A histidine near the start of a target helix is the landmark of this site, with a leucine, a methionine and an isoleucine of the binder gathered around it. The target is a thioredoxin domain-containing protein from Rhodocyclales, and its partner is a 72-residue minibinder. All structures here are models, and every verdict on binding is a prediction drawn from them, not a measurement.

Target sequence: MSLRPNVSNAEESPLSEEFLVICLCAEWCGICRDYRAGFDGLASQFPDTRFCWVDIEDQADDLGEVDVENFPTMLIRRHQLVLFFGAILPHQSHLRMLIEAFREQTPAESLAYANSNPERRGWQENQELCRLGMIK

Starting binder: SVEERFRRVFRGATEDQQELIREIVSLARREKAGEISATEMVEQILDLMVHLEPLGAEAYDVLIEYVDFLLQ

The predicted pose of the binder on its target:
């Protein structure tokens, strides 16, 4: 991906920011503080993916009824499709595997995956999960 | 090597943990063979890894590195 694309039309949009990875954590959580450096470092491996750190207490209004029981909790979206929402073990390699797997999907495969069972369909109906991390 | 470190983790695991590790290896091999998708593989591997928490962080990293090796 070139930062300055050399194209004859200026409207070609690269794949940057096609994926959004949000870590839901709390400032008072020691595991969260220890995990953050790895989360931020992983972003350099995926320059076309936006990484966002959300403190659940600072953004409680945006979370609404979203229940975060364990830290860290990851939210992974392709545009508005929620591909993953759940706690993961605080290992950079686990997040990397998830991101790589979702990046291998075509848009049609992501759509089918997001609707493949009741839990995932429920994520698509949750407006907070679909909108968190968006700039208003 | 990653293979030697994997064998050490495997031999140090309980019989129940070894069964879970075999499932993880099987998932990686099935994805490599095109029998399941990468997301199906990863989702199931991460579910199994929750049950392997007693092995500790070093073993987690070794298991993931071995999965990467199998997928190359």
């Amino acid at each position: 991906m070139s930062l300055r694309p050399n194209v004859s039309n200026a409207e070609e949009s690269p794949l940057s920011e096609e994926f959004l990875v949000i870590c839901l954590c709390a400032e008072w959580c020691g595991i969260c503080r220890d995990y953050r450096a790895g989360f931020d470092g992983l972003a350099s491996q995926f320059p076309d993916t936006r990484f966002c750190w959300v403190d659940i207490e600072d953004q409680a209004d945006d979370l609404g009824e979203v229940d975060v029981e364990n830290f860290p909790t990851m939210l992974i979206r392709r545009h508005q499709l929620v591909l993953f929402f759940g706690a993961i073990l605080p290992h950079q390699s686990h997040l990397r595997m998830l991101i790589e797997a979702f990046r291998e999907q075509t848009p049609a495969e992501s759509l089918a995956y997001a609707n493949s069972n009741p839990e995932r369909r429920g994520w698509q109906e949750n407006q907070e999960l679909c909108r968190l991390g968006m700039i208003k | 090597s990653v293979e030697e470190r994997f064998r050490r983790v495997f031999r140090g695991a309980t019989e129940d943990q070894q069964e879970l590790i075999r499932e993880i290896v099987s998932l990686a091999r099935r994805e490599k063979a095109g029998e399941i998708s990468a997301t199906e593989m990863v989702e199931q591997i991460l579910d199994l890894m929750v049950h392997l928490e007693p092995l500790g962080a070093e073993a987690y990293d070794v298991l993931i590195e071995y999965v990467d090796f199998l997928l190359q």

That histidine is the target's His94. Each mutant is built on the incumbent, the best design so far, and its changes are carried forward only if it takes the incumbent's place.

## Y60F

The binder's Tyr60, on helix 4, rests against the target's Leu89 and His91. Does Y60F enhance predicted affinity over the starting design?

No, the two are comparable, and tyrosine stays. Phe60 keeps both contacts and also meets the target's His94, so the hydroxyl seems to add little.

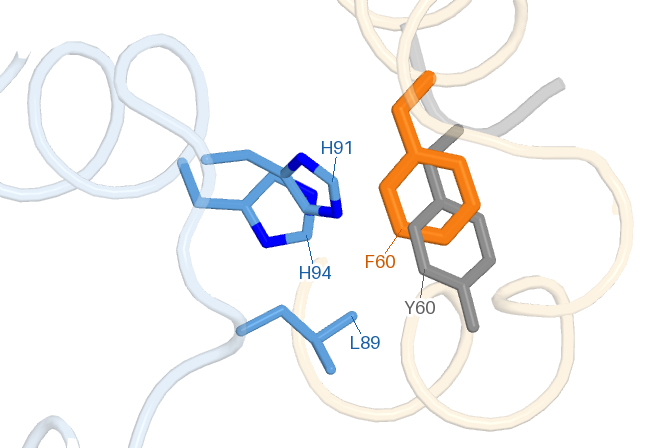
Y60F is shown with the old side chain in gray, the new one in orange, and the target's Leu89, His91 and His94 in blue. In every panel, a dashed line is a polar contact in that particular model; a bond that most other predictions lack is treated as absent in the text.

## E43T and D61V

The binder's Glu43 forms a salt bridge with the target's Arg120, while its Asp61 grazes the target's His91 and Ser93. Would you agree that E43T with D61V makes a better binder?

The prediction disagrees: it binds worse. The mutant has no reliably modelled pose, so contacts cannot explain the loss, and neither change can be blamed alone.

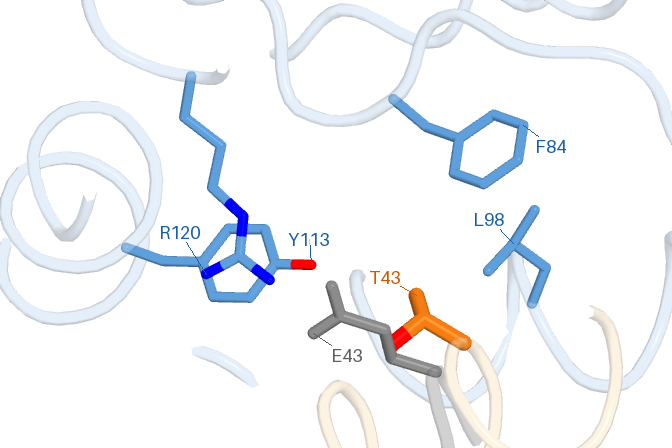
E43T is shown with the target's Phe84, Leu98, Tyr113 and Arg120.

## V42F

The binder's Val42, on helix 3, lies against the target's Met97 and Leu98. Could V42F boost affinity?

No, predicted binding falls sharply. No trustworthy pose emerges, but a phenyl ring may be too large for the space between these helices.

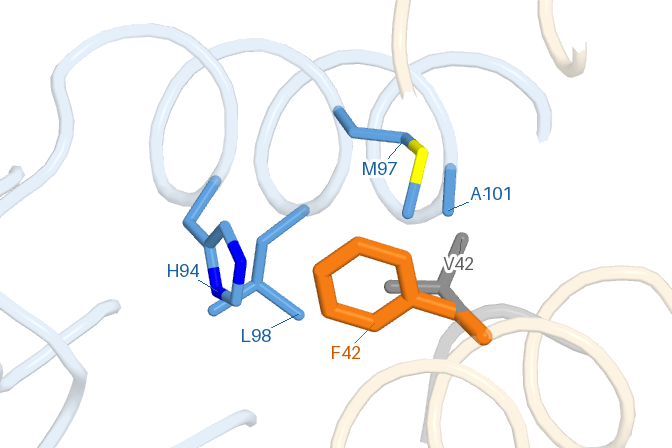
V42F appears with the target's His94, Met97, Leu98 and Ala101.

## T39V

The binder's Thr39, on helix 3, touches the target's Phe102 and Tyr113 and hydrogen-bonds to its Gln105. Where does T39V stand relative to the incumbent?

It is far ahead in predicted binding and becomes the incumbent. Val39 contacts all three target residues, plus Ala101. Valine keeps threonine's branched shape with a methyl in place of the hydroxyl, which probably suits these aromatic surroundings well enough to outweigh the lost hydrogen bond.

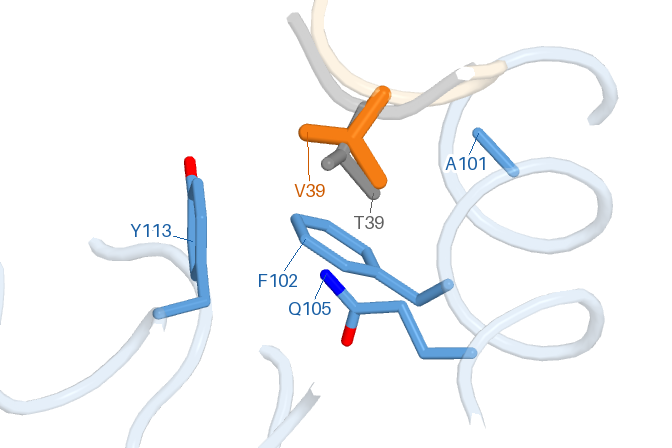
T39V sits among the target's Ala101, Phe102, Gln105 and Tyr113.

## Y60Q

The binder's Tyr60 now leans on the target's Leu89, His91 and His94. Does Y60Q show enhanced affinity?

Yes, computed affinity improves, and the change is kept. Gln60 only brushes those residues. Elsewhere, the binder's Asp61 gains a hydrogen bond to the target's Ser93, and the binder's Glu43 stops packing against the target's Tyr113. Removing the ring may let helix 4 settle into better polar contacts.

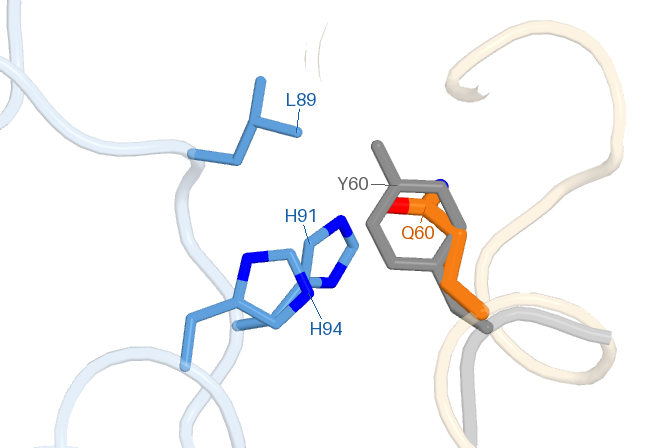
Y60Q is drawn beside the target's Leu89, His91 and His94.

## A38K

The binder's Ala38, on helix 3, touches the target's Ala101. Is it fair to claim that A38K binds better?

No, it is predicted to be about equal, so alanine remains. Lys38 keeps the contact and adds a salt bridge to the target's Glu104. Such a pair may barely repay the cost of shedding water and immobilizing a flexible side chain.

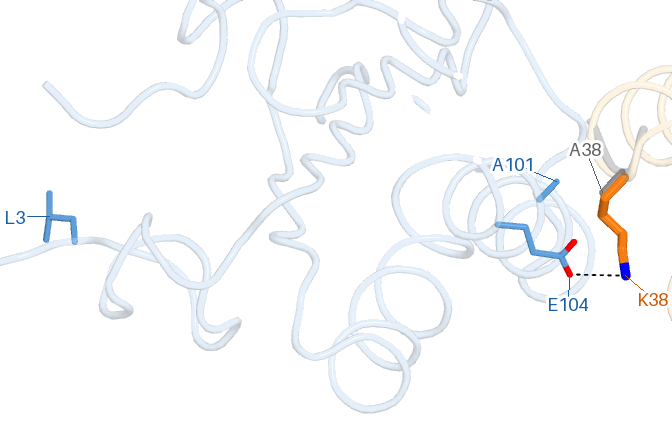
A38K appears with the target's Leu3, Ala101 and Glu104.

## E31D and E43K

The binder's Glu31, on helix 2, lies near the target's similarly charged Glu104. The binder's Glu43 hydrogen-bonds to the target's Tyr113 and pairs with its Arg120. Could E31D with E43K strengthen binding?

No, modelled binding stays level, and neither change is kept. Asp31 has no lasting target contact, while Lys43 retains the hydrogen bond but puts a positive charge near Arg120. Relief of one repulsion may offset the other, or neither charge may matter much.

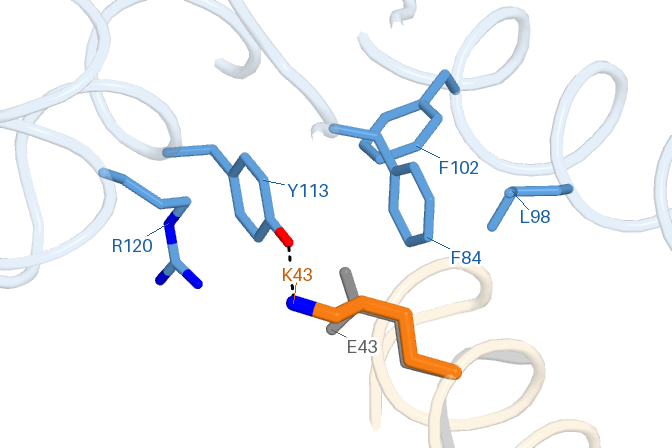
E43K is shown with the target's Phe84, Tyr113 and Arg120.

## M41V

The binder's Met41, on helix 3, only skims the target's Met97. Where does M41V rank against the incumbent?

It falls far behind in predicted binding. Val41 makes no persistent target contact, but losing so light a touch hardly explains the drop. Methionine may support the binder's own fold, and valine is generally less comfortable in a helix.

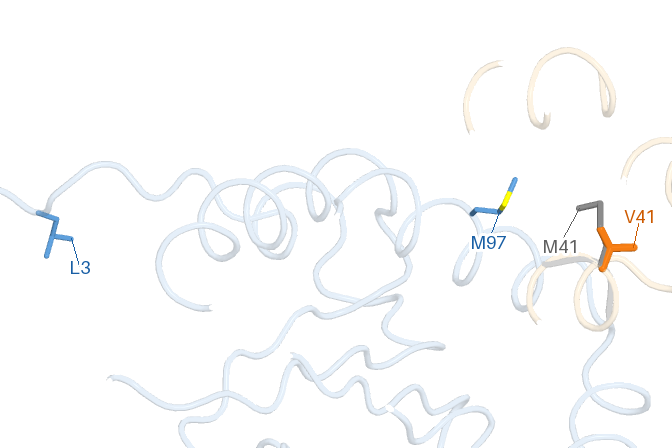
M41V is drawn with the target's Leu3 and Met97.

## K32R and L46Y

The binder's Lys32, on helix 2, has no regular target partner, while its Leu46, on helix 3, nestles against the target's His94 and Leu98. Do K32R and L46Y together enhance affinity?

No, predicted affinity is greatly diminished. The binder takes a different pose, with Tyr46 on the target's Ala87, Ile88 and Leu89 and Arg32 still unengaged. Tyrosine plausibly cannot fit the leucine's space, though the two changes are not tested apart.

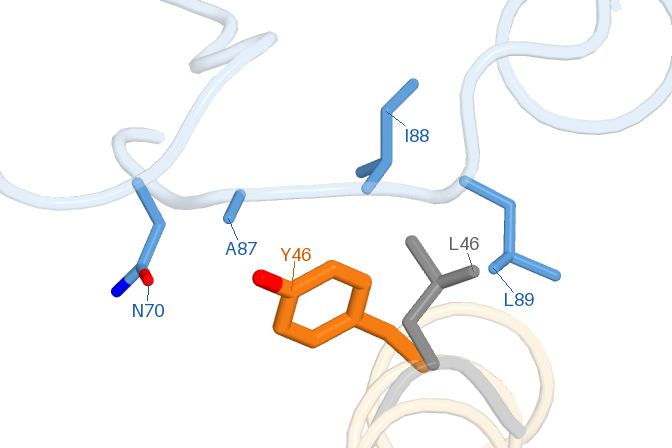
L46Y is shown near the target's Ala87, Ile88 and Leu89, with the old binder laid onto the new pose.

## I64Y

The binder's Ile64, on helix 4, covers the target's Ser93, His94 and Met97. Would you agree that I64Y improves on the incumbent?

The model disagrees, predicting far worse binding. Tyr64 trades Met97 for the target's His91 and hydrogen-bonds to His94. The binder's Asp61 switches its hydrogen bond from Ser93 to His91, and its Val42 and Met49 lose their respective contacts with the target's Ala101 and His94. The ring appears to disturb the surrounding fit.

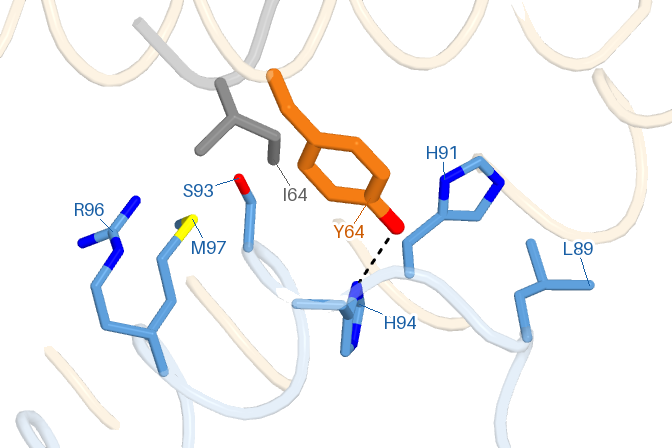
I64Y sits among the target's His91, Ser93, His94 and Met97.

## Q72A

Gln72, the binder's C-terminal residue, has no stable contact with the target. Could Q72A boost binding?

No, binding is expected to stay level, and glutamine remains. Ala72 is just as detached, which probably explains the indifference.

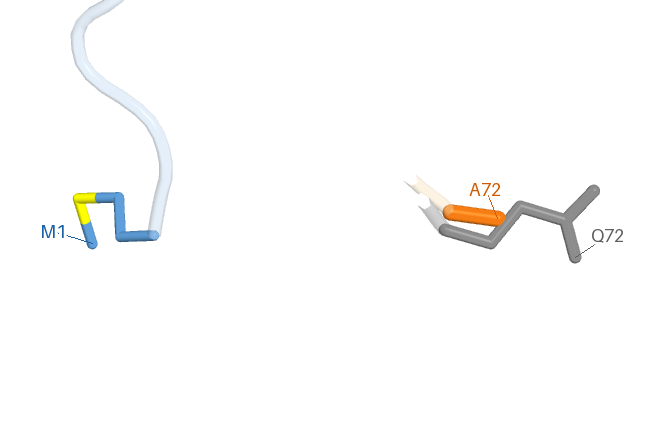
Q72A is drawn with the target's Met1.

## D68L and F69R

On the binder's helix 4, Asp68 forms a salt bridge with the target's Arg96, and Phe69 has no consistent target contact. Where does D68L with F69R stand?

It is computed to be far behind the incumbent. Leu68 loses the bridge and merely grazes the target's Met97 and Glu100, while Arg69 finds no target partner. The binder's Leu46 does gain a contact with Met97. The missing charge pair is a plausible cause, but replacing Phe69 could also unsettle the fold.

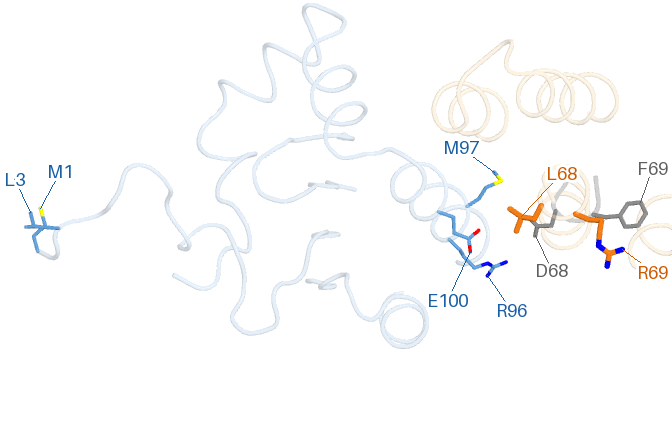
D68L and F69R appear with the target's Arg96, Met97 and Glu100.

## E43L and I64V

The binder's Glu43 makes polar contacts with the target's Tyr113 and Arg120, and the binder's Ile64 meets the target's Ser93, His94 and Met97. Does E43L with I64V enhance affinity?

Yes, predicted affinity rises, and both changes enter the incumbent. Leu43 lies against the target's Phe84, while Val64 keeps Ser93 and Met97 but releases His94. Nonpolar packing may be worth more than the old polar contacts, or the smaller valine may fit more easily; the credit cannot be assigned.

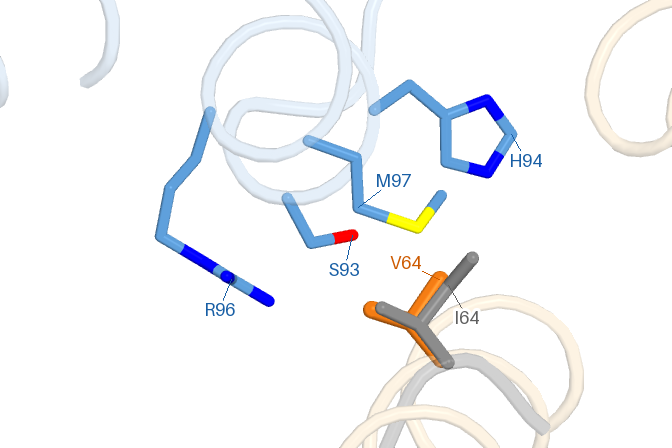
I64V is shown beside the target's Ser93, His94, Arg96 and Met97.

## L46V

The binder's Leu46 still rests on the target's His94 and Leu98. Does the claim that L46V binds better hold up?

No, it is predicted to bind worse. Val46 keeps Leu98 and touches the target's Ile88 but loses His94. Taken with the tyrosine mutant, this suggests a space suited to leucine's length and shape.

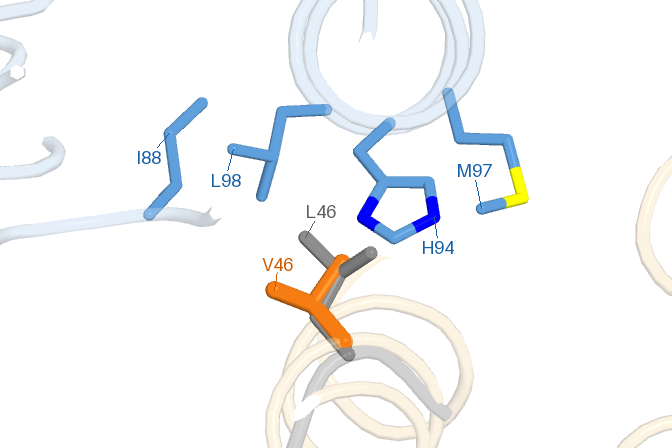
L46V appears among the target's Ile88, His94, Met97 and Leu98.

## Q60Y

The binder's Gln60 now contacts the target's His91 and hydrogen-bonds to its His94. Could Q60Y boost affinity in this setting?

No, it reduces modelled binding. Tyr60 touches both histidines and keeps the hydrogen bond, but the binder's Asp61 loses its bond to the target's Ser93. This mirrors Y60Q, suggesting that glutamine helps partly by accommodating its neighbor.

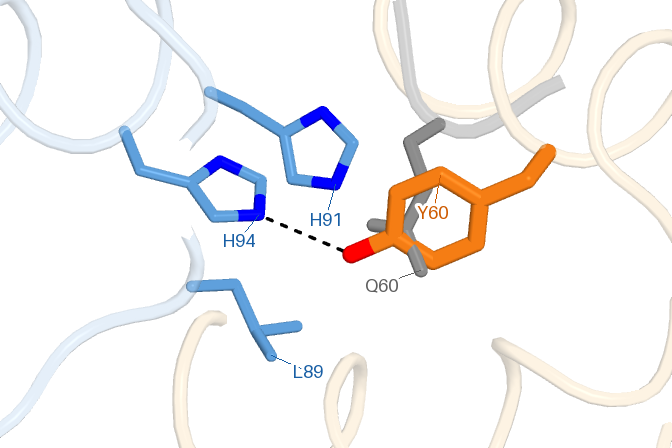
Q60Y is drawn with the target's Leu89, His91 and His94.

## V64Y

The binder's Val64 sits against the target's Ser93 and Met97. Where does V64Y stand relative to the incumbent?

It is behind in predicted binding. Tyr64 adds contacts with the target's His91 and His94, hydrogen-bonding to the latter, but the binder's Gln60 and Asp61 lose their bonds to His94 and Ser93. Again, a ring here seems to gain contacts at its neighbors' expense.

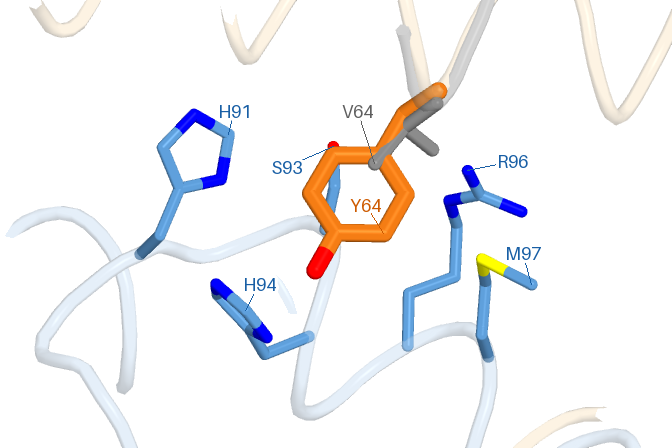
V64Y is shown among the target's His91, Ser93, His94 and Met97.

## What the target wants

The best design overall carries T39V, E43L, Y60Q and I64V, and is predicted to bind far better than the start.

Final binder: SVEERFRRVFRGATEDQQELIREIVSLARREKAGEISAVEMVLQILDLMVHLEPLGAEAQDVLVEYVDFLLQ

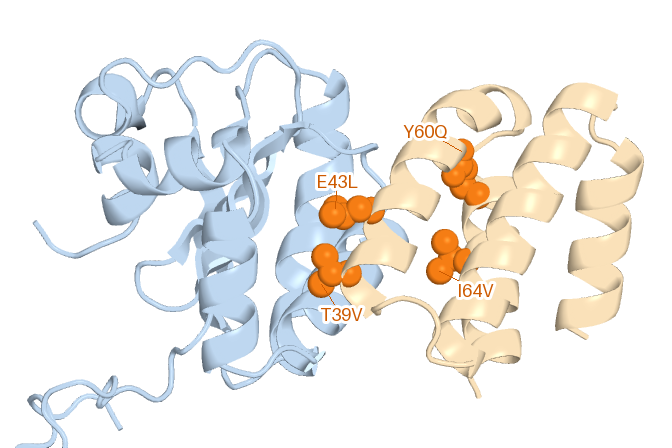
The final complex shows the target in pale blue and the binder in pale orange, with side chains that differ from the start as orange spheres.

The predictions favor a closely fitted, nonpolar face on the binder's helix 3. The clearest preference is valine at 39, against the target's Phe102 and Tyr113. Valine at 42 and leucine at 46 cover the target's His94, Met97 and Leu98, with the binder's Met49 also meeting His94. Leucine at 43 reaches the target's Phe84, though its benefit is seen only together with valine at 64.

On the binder's helix 4, they favor a compact aliphatic residue at 64 flanked by polar ones: glutamine at 60 and aspartates at 61 and 68, facing the target's His94, Ser93 and Arg96 respectively. The case for the aspartates rests on contacts and paired changes.

Adding a salt bridge from binder position 38 brings no predicted gain. The models argue for keeping methionine at 41 despite its faint contact, and for avoiding a shorter side chain at 46, phenylalanine at 42, and tyrosine at 60, 64 and probably 46.